User: What is the target, and where does this minibinder sit on it?

Target sequence: MEFSQDDFDRLLMFEHTRKSAEATYAKDPLDADNLTKWGGALIELSQFQSVPDAKNMLTDAISKLEEALVINPAKADTLWYIGNANTSYAFLTPDLAEAKVYFDKASDYFQQAVDEEPSNDLYRKSLEVTAKSCTWRFISMESVNRLWVEGLLLLPMQRVPRRTRRVVI

Starting binder sequence: DDDDEEFFEEFEEFVESGDFDEDDVIDFLERFESSSDLSNDPEVLAKIMAVIFKKNITSLRIQRVLASLIAKV

The two are predicted to dock like this:
Amino acid sequence: MEFSQDDFDRLLMFEHTRKSAEATYAKDPLDADNLTKWGGALIELSQFQSVPDAKNMLTDAISKLEEALVINPAKADTLWYIGNANTSYAFLTPDLAEAKVYFDKASDYFQQAVDEEPSNDLYRKSLEVTAKSCTWRFISMESVNRLWVEGLLLLPMQRVPRRTRRVVI
Amino acid sequence: DDDDEEFFEEFEEFVESGDFDEDDVIDFLERFESSSDLSNDPEVLAKIMAVIFKKNITSLRIQRVLASLIAKV
């Protein structure tokens, strides 16, 4: 299957955003809004990369977003983007123990975004989806090695979040 | 339920064939997502996720489709 027209348009838009952010950074390296836009573009561009390149690009995105947080520690959209980057990195990480570290970081950042803007449903939903992703990642591994798939999913869902040390803030 | 198991068996056979790329996996998942009966079934989704991670065929494009599916459950 080929890239859709929407995929191509998104690629061009985020490449332009990245280049624009780089130019702005050269002139004003303390612009937290620009650093956030740069990090967001890198996150979006990462989905068009091979796994190793995507992981490198996500690391770069986190670096830009952390720099933005040094400038403005309460910047909710930046906290949300870092949460997204850590969730994506966790998904690309085969080792469950290592992936859990990134899921926990993501949940922490999403909770901070929720705390800064409690009425923003996107931030709350992102926290919920990340928590479910982590839980389901552990259930999927256990279903390969245990009996969880045999119709016990409702029971593990009720118990697994607690037993898998579900990340909650 | 019979359609659920048939869909998963189709997916598993598709992956075992080895003749696919990332776009093929995404197309398969989007077919799953478009089926309102299948996409709301956490048991089927868990099996699909187990195959994806066991075969190490992950990517961020696949992650985005899976996240959308997980959000519905």

Advisor: The target is rosid TOM20, a mitochondrial protein import receptor. The site is largely helical. Binder helix 3 lies against target Trp136, Arg137, Ser140 and Val144, while helix 4 reaches target Glu44, Gln47, Leu92 and Lys132. Both meet target Phe91. All structures and outcomes here are computed, so experiments might disagree.

User: How does L45F/A50G/F53Y in the binder affect binding strength?

Advisor: Predicted strength is about unchanged, so the starting design remains the running best. Phe45 keeps leucine's contact with target Trp136, Gly50 only grazes target Ser140 and Val144, and Tyr53 retains target Arg137 but loses Phe91. The binder shifts, bringing its Lys47 against target Leu147, which may offset the losses.

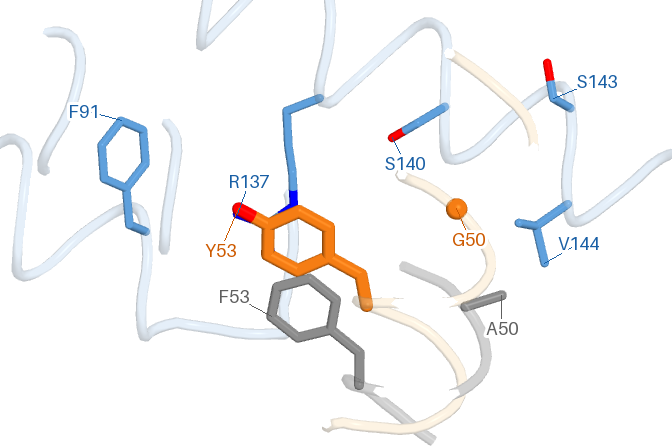
F53Y and A50G near target Phe91, Arg137 and Ser140, with old side chains gray, new ones orange and target residues blue. Dashes in these pictures mark polar contacts in a single prediction; a bond that most other predictions lack is treated as absent in the text.

User: What does R61E/Q63K/I70M do to complex formation?

Advisor: It is predicted to be disfavoured. Binder Arg61 originally brushes target Gln47, Gln63 rests on target Phe91, and Ile70 meets target Lys132 and Ser133. The variant cannot be placed reliably, leaving its contacts and the responsible substitution unknown.

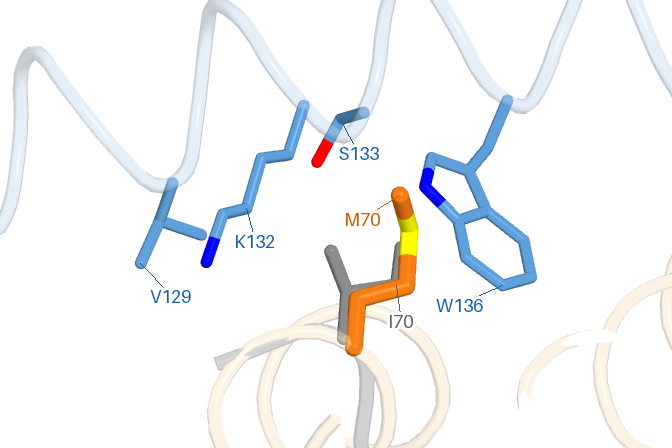
I70M, overlaid on the earlier pose, near target Lys132, Ser133 and Trp136.

User: Which way does D24I/R61H/I70H shift affinity?

Advisor: Predicted affinity drops sharply, with no dependable placement. Binder Asp24 has no stable target contact to lose. Polar histidine may suit Ile70's spot beside target Lys132 and Ser133 poorly, but this variant cannot separate the substitutions.

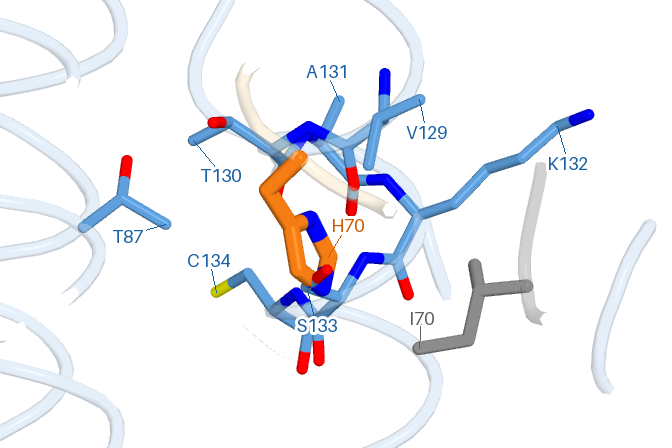
I70H, superimposed on the earlier pose, near target Val129, Lys132 and Ser133.

User: How does S59W affect binding strength?

Advisor: Predicted strength falls greatly. Binder Ser59 sits in a loop, skimming target Val51, Phe91 and Leu92. Those hydrophobic neighbours might seem to suit tryptophan, but the binding arrangement becomes uncertain, possibly because the ring is too bulky.

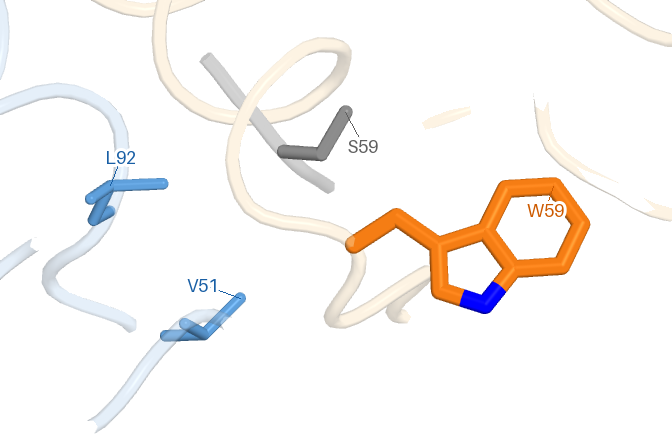
S59W, laid over the earlier pose, beside target Val51 and Leu92.

User: What does L60V do to complex formation?

Advisor: It is predicted to be favoured, making this the running best. Binder Val60 keeps leucine's contacts with target Ser46, Gln47 and Leu92, while binder Gln63 takes over target Ser88. The shorter side chain may let helix 4 settle more comfortably, although binder Leu45 and Thr58 lose target Trp136 and Phe91, respectively.

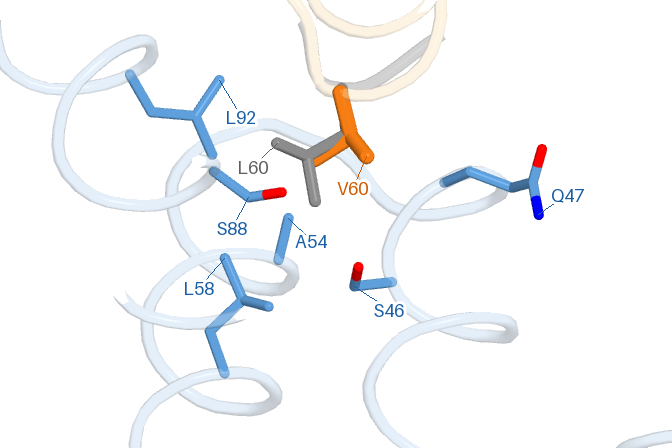
L60V among target Ser46, Gln47, Ser88 and Leu92.

User: Which way does F53Y alone shift affinity?

Advisor: Affinity likely drops. Binder Phe53 lies against target Phe91 and Arg137. Tyrosine keeps Arg137, reaches target Pro94 and trades packing against Phe91 for a hydrogen bond to its backbone. The binder moves, perhaps to accommodate the hydroxyl, and the trade apparently does not pay.

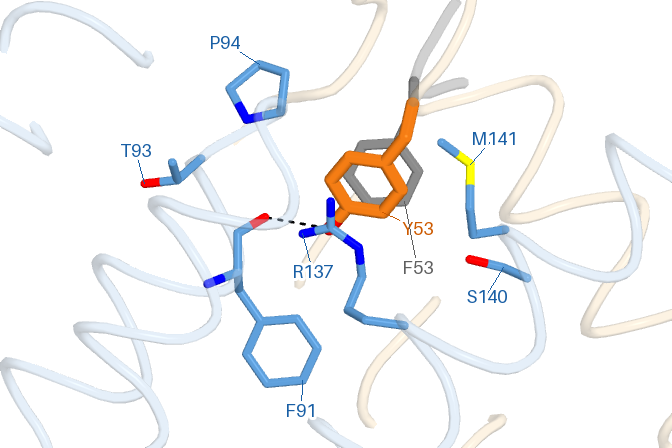
F53Y near target Phe91, Pro94 and Arg137.

User: How does P42E affect binding strength?

Advisor: Predicted strength increases greatly, and the running best becomes P42E/L60V. Binder Glu42 keeps proline's contact with target Trp136 and adds a salt bridge to target Lys132. As the binder repositions, its Leu45 regains Trp136 while its Val73 leaves it. Binder Ile70 reaches target Val129, and the binder's Ala71 backbone hydrogen-bonds to target Lys125. Both charge pairing and reseating may contribute.

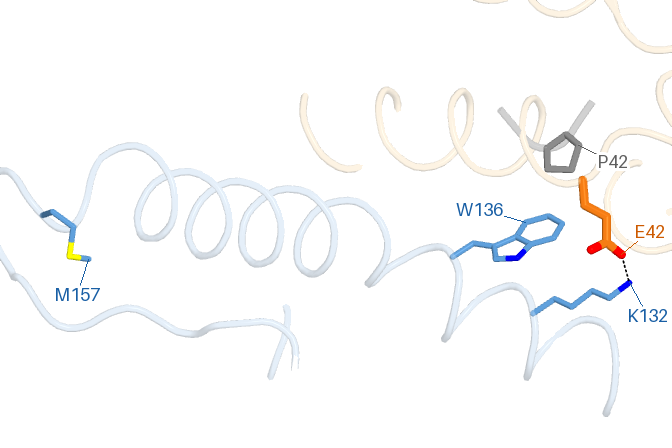
P42E beside target Lys132 and Trp136.

User: What does A50G/N56G/I62V do to complex formation?

Advisor: It is predicted to be strongly disfavoured, with no trustworthy arrangement. Beforehand, binder Ala50 only brushes target Ser140, and binder Asn56 and Ile62 make no lasting target contact, so contacts explain little. The glycines might loosen the fold, though A50G is tolerated in the earlier combination.

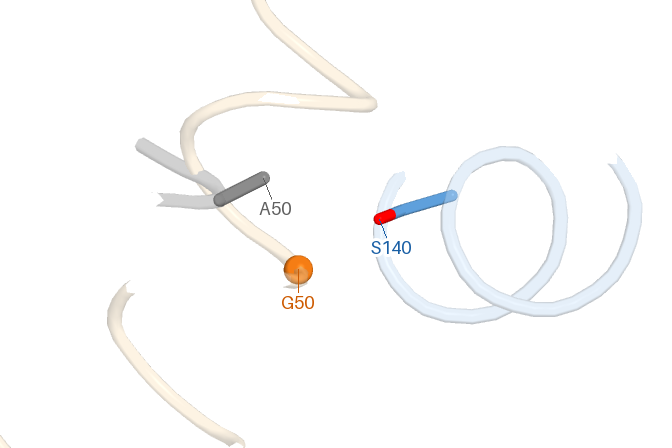
A50G near target Ser140.

User: Which way does F53Y shift affinity with Glu42 present?

Advisor: Predicted affinity drops steeply. Binder Tyr53 keeps phenylalanine's contacts with target Phe91 and Arg137 and again hydrogen-bonds to the Phe91 backbone. However, the binder shifts: its Val60 loses target Ser46, its Arg61 loses target Gln47, and its Gln63 loses a hydrogen bond to target Ser88. The hydroxyl may be satisfied at helix 4's expense.

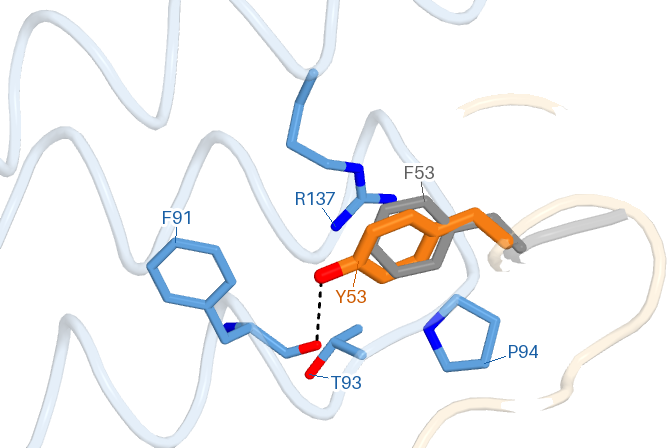
F53Y near target Phe91, Pro94 and Arg137, with the old binder overlaid on the new pose.

User: How does L45F alone affect binding strength?

Advisor: Predicted strength decreases. Binder Phe45 touches target Trp136 as leucine does, but the binder moves, breaking its Glu42 salt bridge to target Lys132 and its Ile70 contact with target Val129. That may explain why the larger ring costs more here than in the combination lacking Glu42.

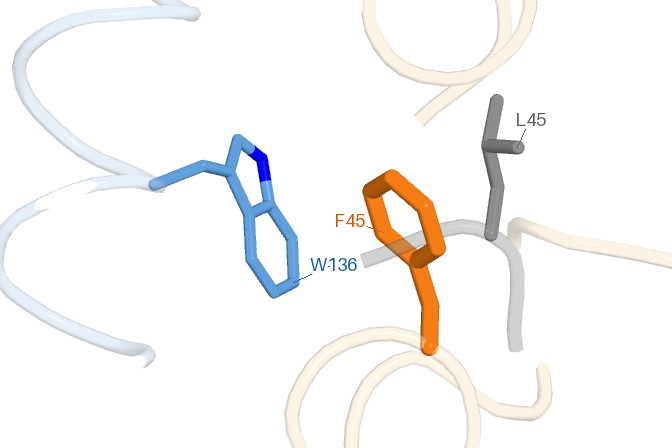
L45F against target Trp136.

User: What does A46I/R61N/I70L do to complex formation?

Advisor: It is predicted to be heavily disfavoured, and the binder's position is unresolved. In the running best, Ala46 touches target Trp136, Arg61 meets target Gln47, and Ile70 nestles among target Val129, Lys132, Ser133 and Trp136. Crowding or altered shape could matter, but no substitution is isolated.

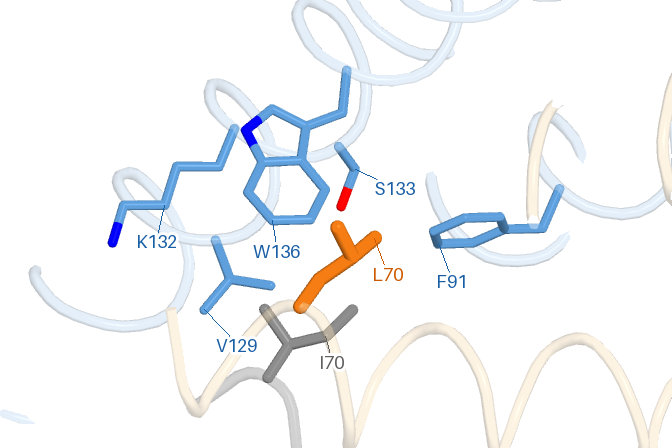
I70L near target Val129, Lys132, Ser133 and Trp136.

User: Which way does I70V shift affinity?

Advisor: Predicted affinity falls sharply, with no reliable placement. Valine is just one carbon smaller, suggesting that binder Ile70 needs its full reach to fill the space among target Val129, Lys132, Ser133 and Trp136. A requirement for isoleucine's shape would also fit the combinations containing methionine, histidine or leucine here.

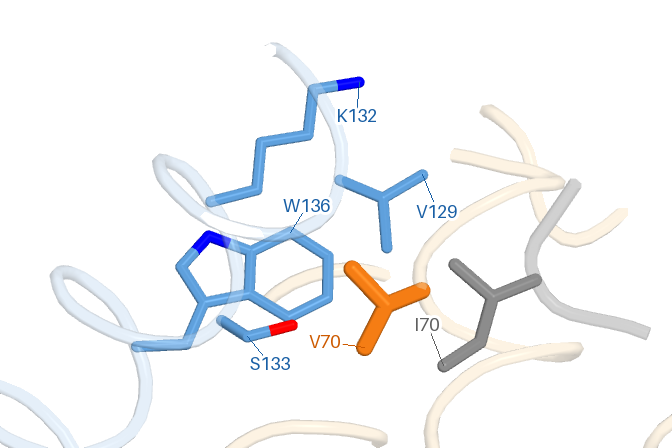
I70V among target Val129, Lys132, Ser133 and Trp136.

User: How does A46S/Q63E/R64K affect binding strength?

Advisor: Predicted strength decreases, and the binder shifts. Its Ser46 loses alanine's contact with target Trp136, while its Glu63 preserves glutamine's contacts with target Ser88 and Phe91. Binder Lys64 stays positive but lacks arginine's salt bridge to target Glu44. Either loss could be responsible.

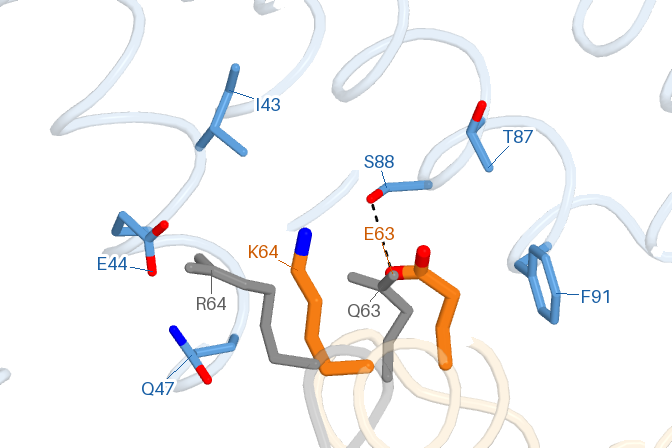
Q63E and R64K near target Glu44, Gln47, Ser88 and Phe91.

User: What does N56R do to complex formation?

Advisor: It is predicted to be strongly disfavoured. Binder Asn56 has no persistent target contact, whereas arginine reaches target Pro94. The binder moves, and its Val60, Arg61 and Gln63 lose contacts with target Ser46, Gln47 and a hydrogen bond to Ser88, respectively. The long loop side chain may displace helix 4.

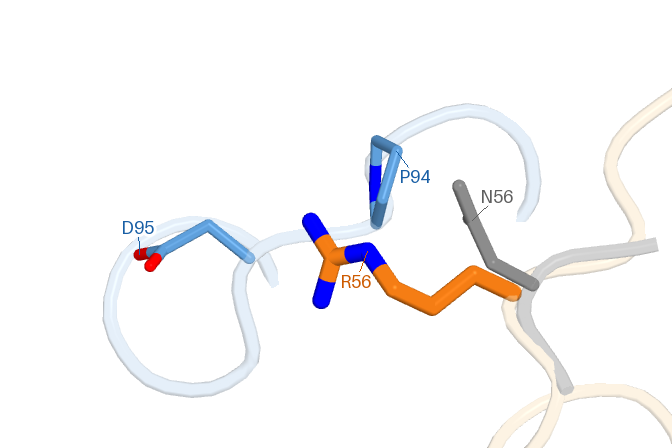
N56R near target Pro94 and Asp95, with the old binder superimposed on the new pose.

User: Which way does E22D/Q63G/V73L shift affinity?

Advisor: Affinity likely rises, making this the running best. Binder position 22 has no stable target contact either way. Gly63 gives up glutamine's hydrogen bond to target Ser88 and only grazes target Phe91, while Leu73 settles against target Trp136, which valine merely brushes. The binder shifts, bringing its Thr58, Ala67 and Ala71 against target Leu92, Phe91 and Val129, respectively. This packing may outweigh losing the bonds to target Lys132 and Lys125, though no single substitution can be credited.

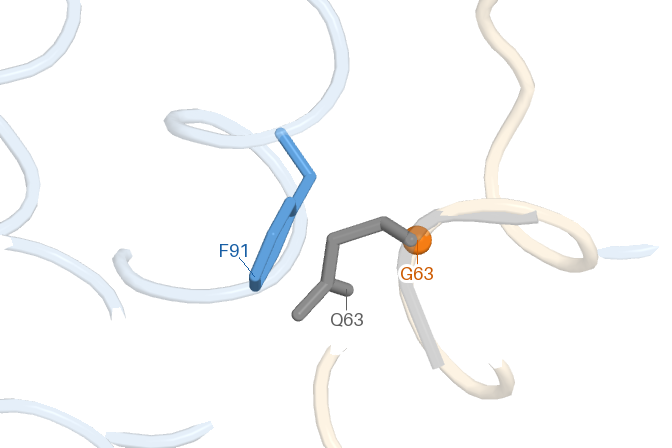
Q63G beside target Phe91, with the old binder laid over the new pose.

User: Which design is best overall?

Advisor: The one carrying E22D/P42E/L60V/Q63G/V73L. It is predicted to bind far better than the starting design, and its interface is confidently modelled.

Final binder sequence: DDDDEEFFEEFEEFVESGDFDDDDVIDFLERFESSSDLSNDEEVLAKIMAVIFKKNITSVRIGRVLASLIAKL

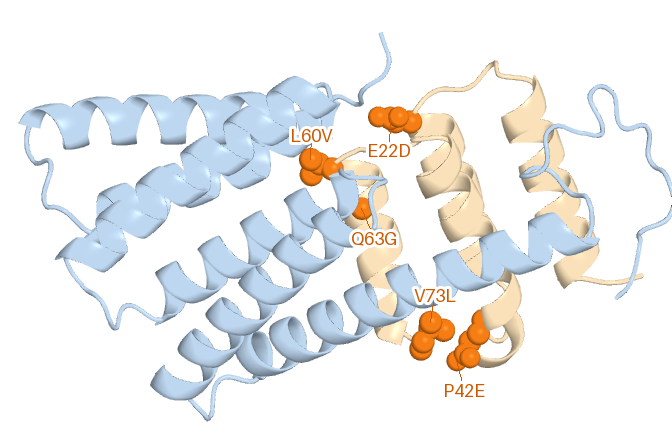
The final complex, with the target pale blue, the binder pale orange and side chains differing from the start as orange spheres.

User: What does this target want from a binder?

Advisor: The predictions favour closely fitted, mostly hydrophobic packing. Target Trp136 is surrounded by binder Glu42, Leu45, Ala46, Met49, Ile70 and Leu73, and target Phe91 by binder Phe53, Leu66 and Ala67. They favour isoleucine at binder position 70, phenylalanine at 53 and compact valine at 60, beside target Gln47 and Leu92.

Among charged residues, they favour glutamate at binder position 42, although its salt bridge is absent from the final design. Arginine at 64, paired with target Glu44, looks worth keeping on less direct evidence.

They disfavour shortening binder Ile70, adding tryptophan at 59 or arginine at 56, and introducing Tyr53 or Phe45 alone. A new contact can come with a predicted loss when it unseats the rest of the interface.